Scientist: The target is the plasmid stabilization system protein ParE from Acidaminobacter: MDNTFTIEYLPLAEEDIKTIFDYIRIDDPNTAVKILDQFDKKIDLLTNFPYMGAVPRDPYIAQMKYRFLVVETFLVFYVVMEELNKVEIRRVFNSKQKYDAFL

The starting binder is an antibody Fv: VH: EVQLQQSGAELVRAGSSVKMSCKASGYTSNNPAINWVKQRPGQGLEWIGYIKPYSGETKYNEKFKGKTTLTVDKSSSTAYMQLRSLTSEDSAVYFCARLLRKGLLSPFDYWGQGTTLTVSS VL: DIQMTQTTSSLSASLGDRVTISCRASQDIDDYLNWYQQKPDGTVKLLIYYATVLQSGVPSRFSGSGSGTDYSLTISNLEQEDIATYFCQQSYEPPLTFGGGTKLEIK

Here is the predicted structure of the unmutated complex.
Amino acid sequence: MDNTFTIEYLPLAEEDIKTIFDYIRIDDPNTAVKILDQFDKKIDLLTNFPYMGAVPRDPYIAQMKYRFLVVETFLVFYVVMEELNKVEIRRVFNSKQKYDAFL
Amino acid sequence: EVQLQQSGAELVRAGSSVKMSCKASGYTSNNPAINWVKQRPGQGLEWIGYIKPYSGETKYNEKFKGKTTLTVDKSSSTAYMQLRSLTSEDSAVYFCARLLRKGLLSPFDYWGQGTTLTVSS
Amino acid sequence: DIQMTQTTSSLSASLGDRVTISCRASQDIDDYLNWYQQKPDGTVKLLIYYATVLQSGVPSRFSGSGSGTDYSLTISNLEQEDIATYFCQQSYEPPLTFGGGTKLEIK
Repeated sequence: MDNTFTIEYLPLAEEDIKTIFDYIRIDDPNTAVKILDQFDKKIDLLTNFPYMGAVPRDPYIAQMKYRFLVVETFLVFYVVMEELNKVEIRRVFNSKQKYDAFL
Repeated sequence: EVQLQQSGAELVRAGSSVKMSCKASGYTSNNPAINWVKQRPGQGLEWIGYIKPYSGETKYNEKFKGKTTLTVDKSSSTAYMQLRSLTSEDSAVYFCARLLRKGLLSPFDYWGQGTTLTVSS
Repeated sequence: DIQMTQTTSSLSASLGDRVTISCRASQDIDDYLNWYQQKPDGTVKLLIYYATVLQSGVPSRFSGSGSGTDYSLTISNLEQEDIATYFCQQSYEPPLTFGGGTKLEIK
């Protein structure tokens, strides 16, 4: 009865998260781990609340059905594939990046 | 609490196949990959491979590619490992273990209790 | 494949001692090094990951150190419950590989 969504990561999203982790842990491994824990916690909420993320203001990005979560200074871009009961994590960027060229 | 419950000990003949299970509980739908590890008596640990529970995506250690098949039943949160063409070299304890994180190759934070396989001639 | 080496296969120490277990990788693994404890009953648990990060619920007398190819697990104030075999494991690249283990006994 409970309709929960499966969470799937694209390989590019996994690489994005690894790059962020590797960058932060150079200076502070414990902070890097805490950031990963925050990603996990926030992304896990999408299993029950797939539409909780914000819709991007850029009209081009918004028409591509992207939503995003904010984790610290990072944006987690995802799409909801309702027919498959799936949330697909597409990319993770620092909020200061010009990510529109990479979506 | 996260738990990985493995199927019971197996005694099988050389040349046959065996399929063992690893049932995950204590978390839902956002399950990290399930890894399988072999431990022979007096020997270290060997990584066999993993399976992602929802996509069914697998990665195998090349050493085990012709020997093993990993599958998953999403509805029961159960991962399976089948070993075929059994020899005495396959006698070991087999563990399933969960990656700490879904999105990264990471340590194994929870381990099953192990399934002992004995292969008789 | 990355070979993980624990040159000490067994080690004997007294309660309260400080014990260090070494692990060497055949190449730089960029701190993607994990430590596991296997109790005599066969149960396995994670102690340390990413070389230095203590897993939740693990006593602070356990610590990890090292970088590059050389890593160590240190147990301070050795307790009876620390009787176990300790394995290092690299998670830098597949195939994931383990050290041969160091069996710790209390004299």

How does it sit?

Colleague: The structures and binding changes all come from a computational model, not from measurement. Numbering is sequential along each chain; H: and L: mark the binder's heavy and light chains, and unprefixed residues are the target's.

The site is mostly helical. In CDR-H3, H:Arg101 pairs with Asp37 and Asp40, H:Lys102 lies against the strand residues Ile7 and Tyr9, and H:Leu104 meets Ile17, Lys18 and Leu36. Light-chain tyrosines cover Phe21 and Val33.

Scientist: Is H:Ser55Asn with H:Arg101Ile expected to increase affinity?

Colleague: No; a large decrease is expected. H:Ser55 only grazes Glu8, whereas H:Arg101 makes salt bridges that isoleucine cannot. I suspect the lost charge, but the mutant has no reliable pose and the mutations come together.

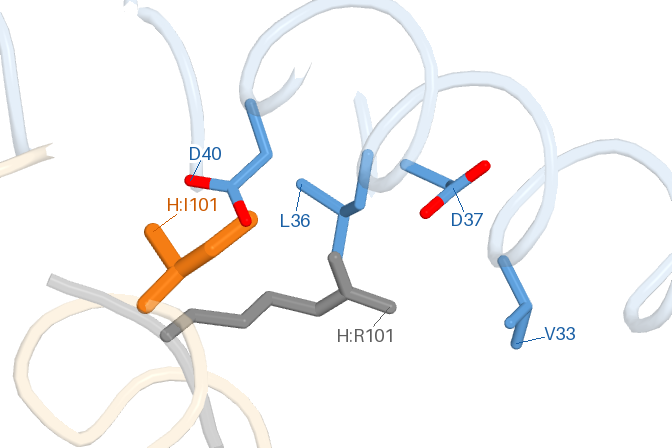
H:Arg101Ile beside Leu36, Asp37 and Asp40, with the old side chain gray, the new one orange and target residues blue. Dashes in these pictures mark polar contacts in a single prediction; a bond that most other predictions lack is treated as absent in the text.

Scientist: Does H:Leu104Trp do anything to binding at all?

Colleague: Yes, it's predicted to weaken it greatly. The model finds no convincing placement. Tryptophan may be too bulky for leucine's place among Ile17, Lys18 and Leu36.

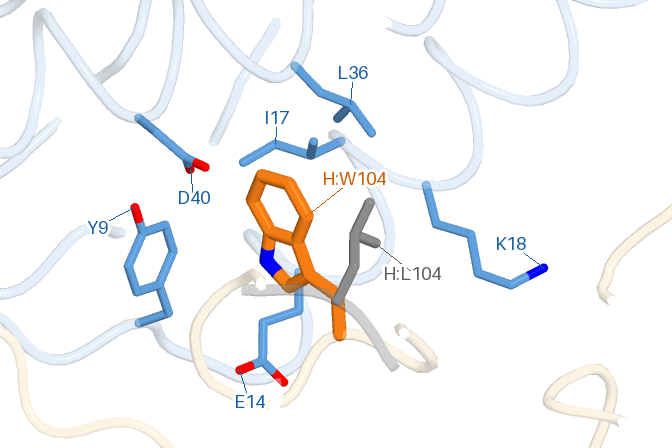
H:Leu104Trp among Ile17, Lys18 and Leu36.

Scientist: So if I introduce H:Asn30Asp and L:Tyr32Asp, does binding go down?

Colleague: Yes, predicted binding drops sharply. Originally H:Asn30 touches Ile7, while L:Tyr32 rests against Lys18, Phe21 and Arg25 and hydrogen-bonds to Asp22. The new pose is uncertain, but losing that ring or adding negative charge near target acids could hurt.

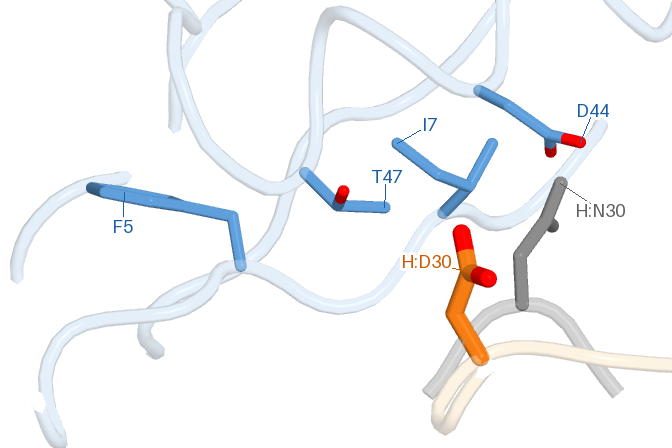
H:Asn30Asp near Ile7, Asp44 and Thr47.

Scientist: Consider H:Leu104Val with L:Tyr50His. Does it raise, lower, or preserve binding?

Colleague: Lowers it greatly, in the model, leaving no trustworthy pose. Valine has less reach than leucine, and histidine offers Phe21 and Val33 a smaller, more polar ring than tyrosine. Either could loosen the packing.

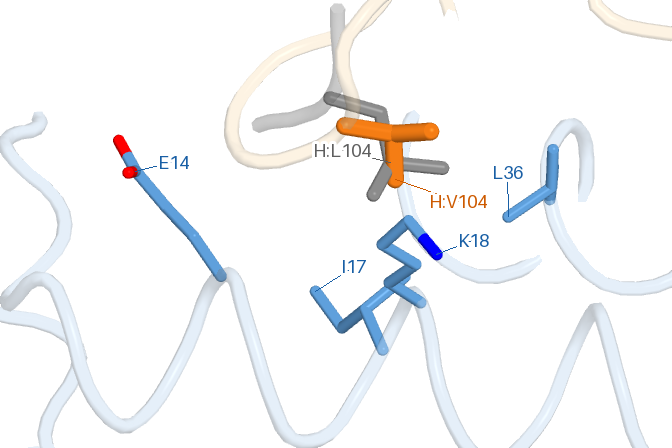
H:Leu104Val beside Ile17, Lys18 and Leu36.

Scientist: Where does H:Asn30Thr stand relative to the best design so far?

Colleague: About level in predicted binding, so we keep the starting design. This CDR-H1 residue exchanges packing on Ile7 for a hydrogen bond to Asp44, and H:Leu104 loses Ile17. The gain and losses may cancel.

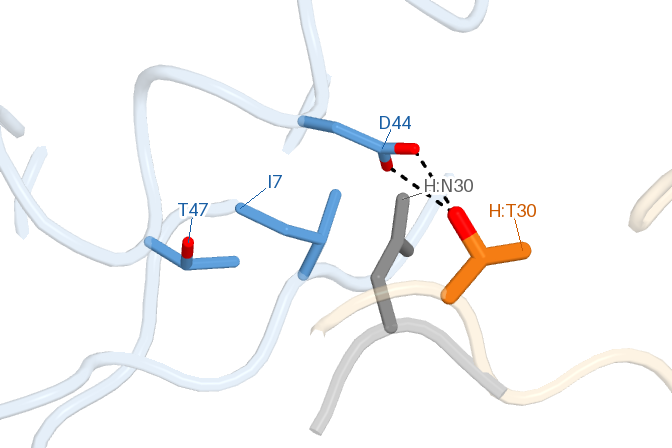
H:Asn30Thr near Ile7 and Asp44.

Scientist: Should I expect L:Asp31Phe to boost binding?

Colleague: No, expect a decline. The CDR-L1 aspartate hardly reaches Arg25; phenylalanine lies against it, while H:Leu104 loses Ile17. Perhaps a negative charge suits that arginine better than a ring does.

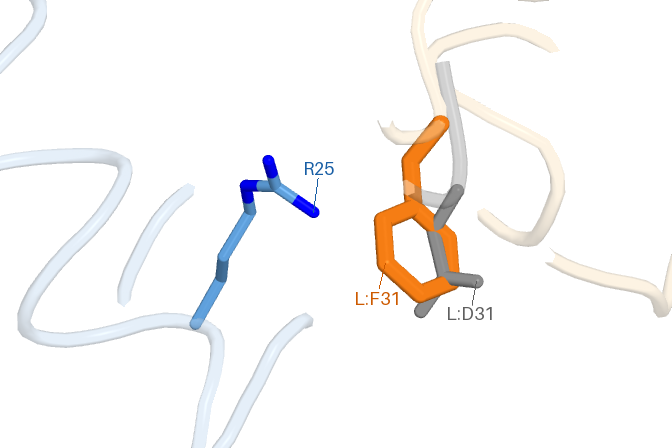
L:Asp31Phe beside Arg25.

Scientist: Is H:Ser29Tyr expected to increase affinity?

Colleague: No; a large decrease is expected. Serine brushes Thr47, but tyrosine finds no lasting partner. H:Asn30 loses Ile7 and L:Tyr32 loses Phe21, though CDR-H3 gains contacts with Asp40 and Asp44. The bulk may disturb how the binder sits.

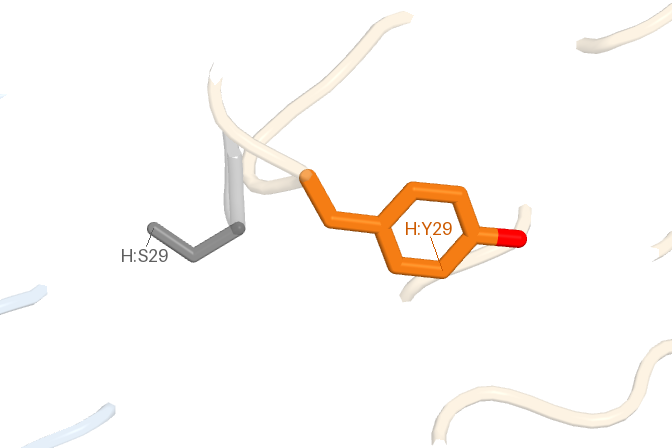
H:Ser29Tyr, with the old binder laid onto the new pose.

Scientist: Does H:Leu104Tyr do anything to binding?

Colleague: Yes, it weakens it, by prediction. Tyrosine keeps Ile17 and Leu36 but loses Lys18, and a new salt bridge from H:Lys102 to Asp44 apparently doesn't compensate. Again, an aromatic ring seems a poorer fit than leucine.

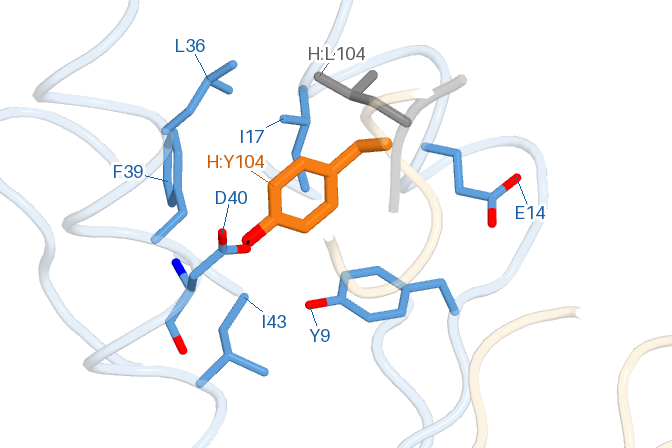
H:Leu104Tyr among Tyr9, Ile17 and Leu36.

Scientist: If I introduce H:Lys102Met, H:Gly103Val and L:Val53Ile, does binding go down?

Colleague: No, it's predicted to go up, and this becomes the best design so far. Methionine keeps Tyr9 but gives up lysine's packing and backbone hydrogen bond with Ile7. Valine packs against Tyr9, Glu14 and Ile17, where glycine offered almost nothing, though H:Leu104 loses Ile17. In CDR-L2, isoleucine adds Asn30 to the existing Pro29 and Val33 contacts. Extra nonpolar surface plausibly helps, but no single mutation can take the credit.

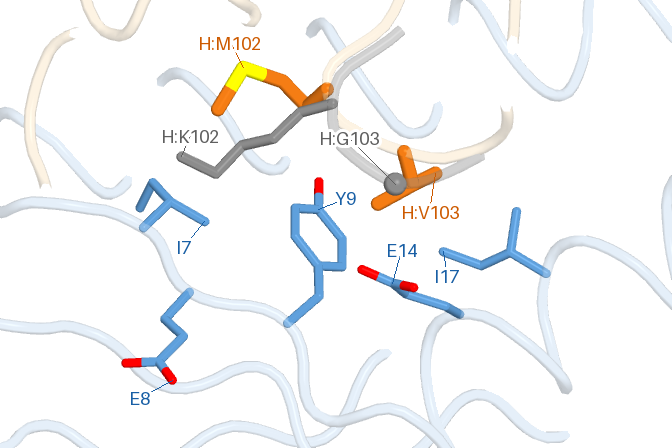
H:Lys102Met and H:Gly103Val near Ile7, Tyr9, Glu14 and Ile17.

Scientist: Consider L:Ser91Thr on that new background. Does it raise, lower, or preserve binding?

Colleague: Roughly preserves it, the model says. Neither side chain at this CDR-L3 position steadily touches the target, and serine stays.

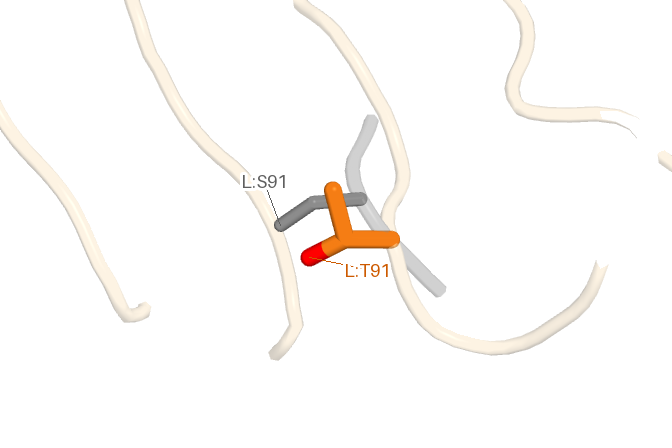
L:Ser91Thr, with no target residue close enough to draw.

Scientist: Where does the mutant with H:Asn30Thr, H:Tyr54Ser and H:Met102Arg stand?

Colleague: Far behind the best design so far in predicted binding. Threonine hydrogen-bonds to Asp44, as asparagine's backbone did. Arginine keeps Tyr9 and adds Ile7 and a salt bridge to Asp44, while serine largely loses tyrosine's packing on Thr6. These contacts don't explain so large a fall.

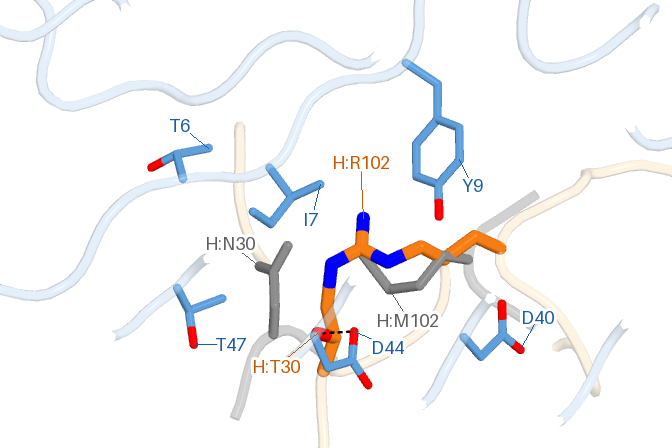
H:Met102Arg and H:Asn30Thr near Ile7, Tyr9 and Asp44.

Scientist: Should I expect H:Tyr54Pro to boost binding?

Colleague: No, expect little change. Proline rests on Thr6 as tyrosine does, suggesting that this CDR-H2 position needs no aromatic ring. The mutation isn't kept.

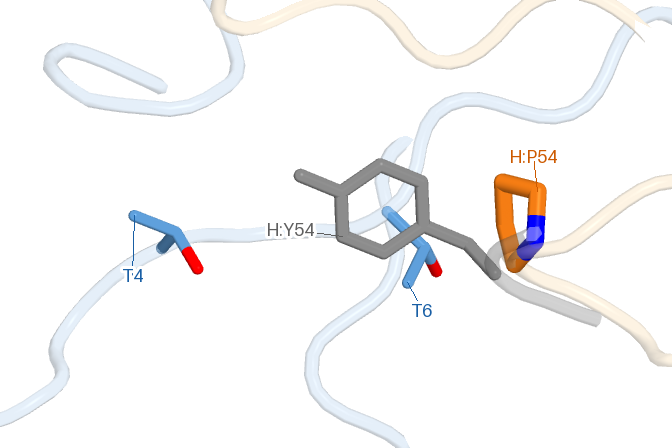
H:Tyr54Pro beside Thr4 and Thr6.

Scientist: Is H:Arg101Ile alone expected to increase affinity?

Colleague: No; a large decrease is expected. Isoleucine touches Asp40, but the salt bridges to Asp37 and Asp40 and the Leu36 packing vanish. The binder shifts, with L:Tyr50 losing Val33 and L:Ile53 losing Pro29 and Asn30. Arginine seems to anchor it on this acidic patch.

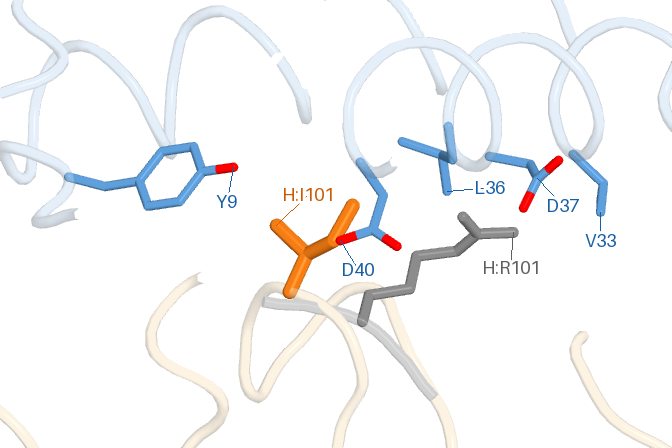
H:Arg101Ile near Leu36, Asp37 and Asp40.

Scientist: Does H:Tyr54Arg with L:Tyr50Arg do anything to binding?

Colleague: Yes, it severely weakens predicted binding. One tyrosine was on Thr6, the other on Phe21 and Val33, and no dependable pose emerges after the change. A charge probably suits that hydrophobic pair poorly, though either mutation could be responsible.

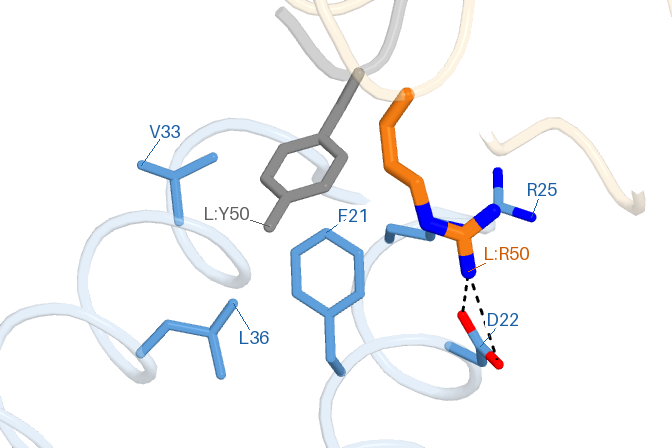
L:Tyr50Arg near Phe21, Arg25 and Val33.

Scientist: So if I introduce H:Pro32Arg and H:Tyr54Ser, does binding go down?

Colleague: No, it goes up in the model, and both carry forward. Proline had no steady contact, and arginine only skims Asp40 and Asp44, though its charge may suit them. Serine keeps Thr6 and adds a hydrogen bond to the Ile7 backbone. H:Asn31 gains Ile7 packing and a hydrogen bond to Asp44 as H:Ser29 loses its own, and H:Met102 gains Asp40. The same serine appeared in an earlier losing mutant, so context may matter.

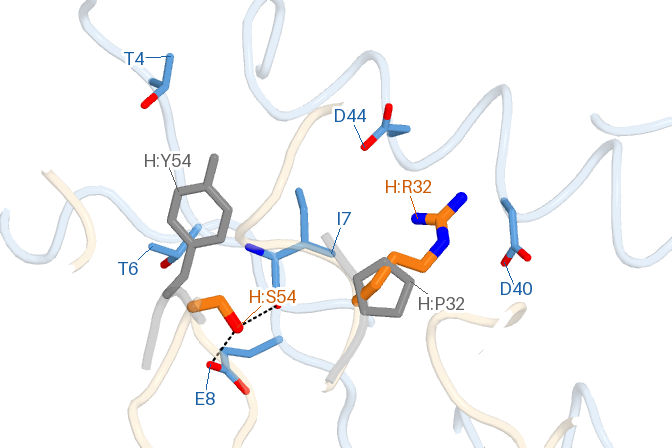
H:Tyr54Ser and H:Pro32Arg near Thr6, Ile7, Asp40 and Asp44.

Scientist: Consider H:Ser54Asp with L:Tyr32Arg. Does it raise, lower, or preserve binding?

Colleague: Lowers it, as computed. Aspartate keeps Thr6 but loses the hydrogen bond to Ile7. Arginine pairs with Asp22, yet abandons tyrosine's packing on Phe21 and Arg25 and brings positive charge close to Lys18 and Arg25. The binder shifts. A salt bridge may not repay such costs, though the two mutations aren't separated.

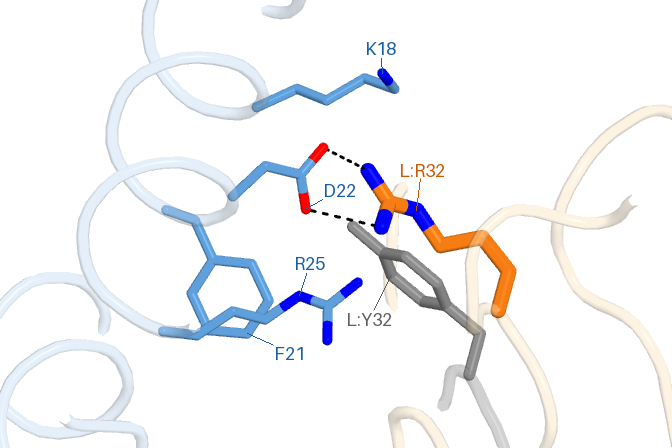
L:Tyr32Arg among Lys18, Phe21, Asp22 and Arg25.

Scientist: Where does H:Leu104Ala stand against the best design so far?

Colleague: Behind it in predicted binding. Leucine now lies against Lys18 and Phe21, and alanine holds neither. L:Tyr32 also loses Arg25, although L:Asp31 gains a salt bridge there. Alanine seems too short to fill the space.

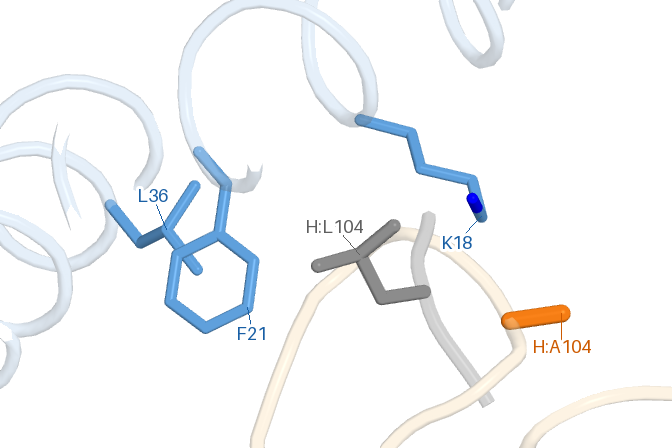
H:Leu104Ala near Lys18, Phe21 and Leu36.

Scientist: Should I expect H:Ser106Gly to boost binding?

Colleague: Yes, a boost is predicted, and it's kept. Neither residue steadily contacts the target, but H:Ser29 regains its hydrogen bond to Asp44, and H:Met102 trades Asp44 for Ile7. Glycine may let CDR-H3 settle differently.

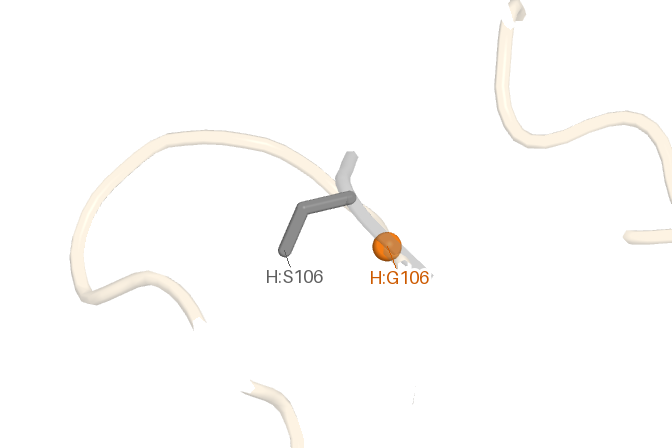
H:Ser106Gly, with no target residue close enough to draw.

Scientist: Which design is best overall?

Colleague: The one carrying H:Pro32Arg, H:Tyr54Ser, H:Lys102Met, H:Gly103Val, H:Ser106Gly and L:Val53Ile: VH: EVQLQQSGAELVRAGSSVKMSCKASGYTSNNRAINWVKQRPGQGLEWIGYIKPSSGETKYNEKFKGKTTLTVDKSSSTAYMQLRSLTSEDSAVYFCARLLRMVLLGPFDYWGQGTTLTVSS VL: DIQMTQTTSSLSASLGDRVTISCRASQDIDDYLNWYQQKPDGTVKLLIYYATILQSGVPSRFSGSGSGTDYSLTISNLEQEDIATYFCQQSYEPPLTFGGGTKLEIK

Its interface is confidently modelled, and it's predicted to bind far better than the start.

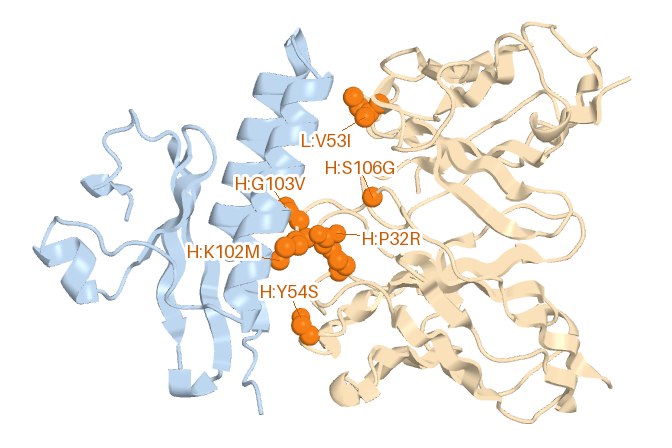
The final complex, with the target pale blue, the binder pale orange and side chains that differ from the start as orange spheres.

Scientist: What does this target want from a binder?

Colleague: The predictions favor a long, positive H:Arg101 facing Asp37 and Asp40, and a medium-sized aliphatic H:Leu104 against Lys18 and Phe21. Single mutations support both. They also favor glycine at H:106, probably for loop shape.

With less certainty, because the mutations came in groups, they favor aromatic L:Tyr32 and L:Tyr50 around Phe21, nonpolar H:Met102 and H:Val103 over Tyr9, and L:Ile53 by Pro29 and Val33. The same goes for H:Ser54 near the strand with H:Arg32 near the acids, while the small polar H:Ser29 and H:Asn31 hydrogen-bond to Asp44.

They argue against removing the charge at H:101, rings or alanine at H:104, bulky rings at H:29 or L:31, and probably charged replacements for those two light-chain tyrosines. Several losing mutants gain salt bridges, so weigh any new contact against the packing it displaces.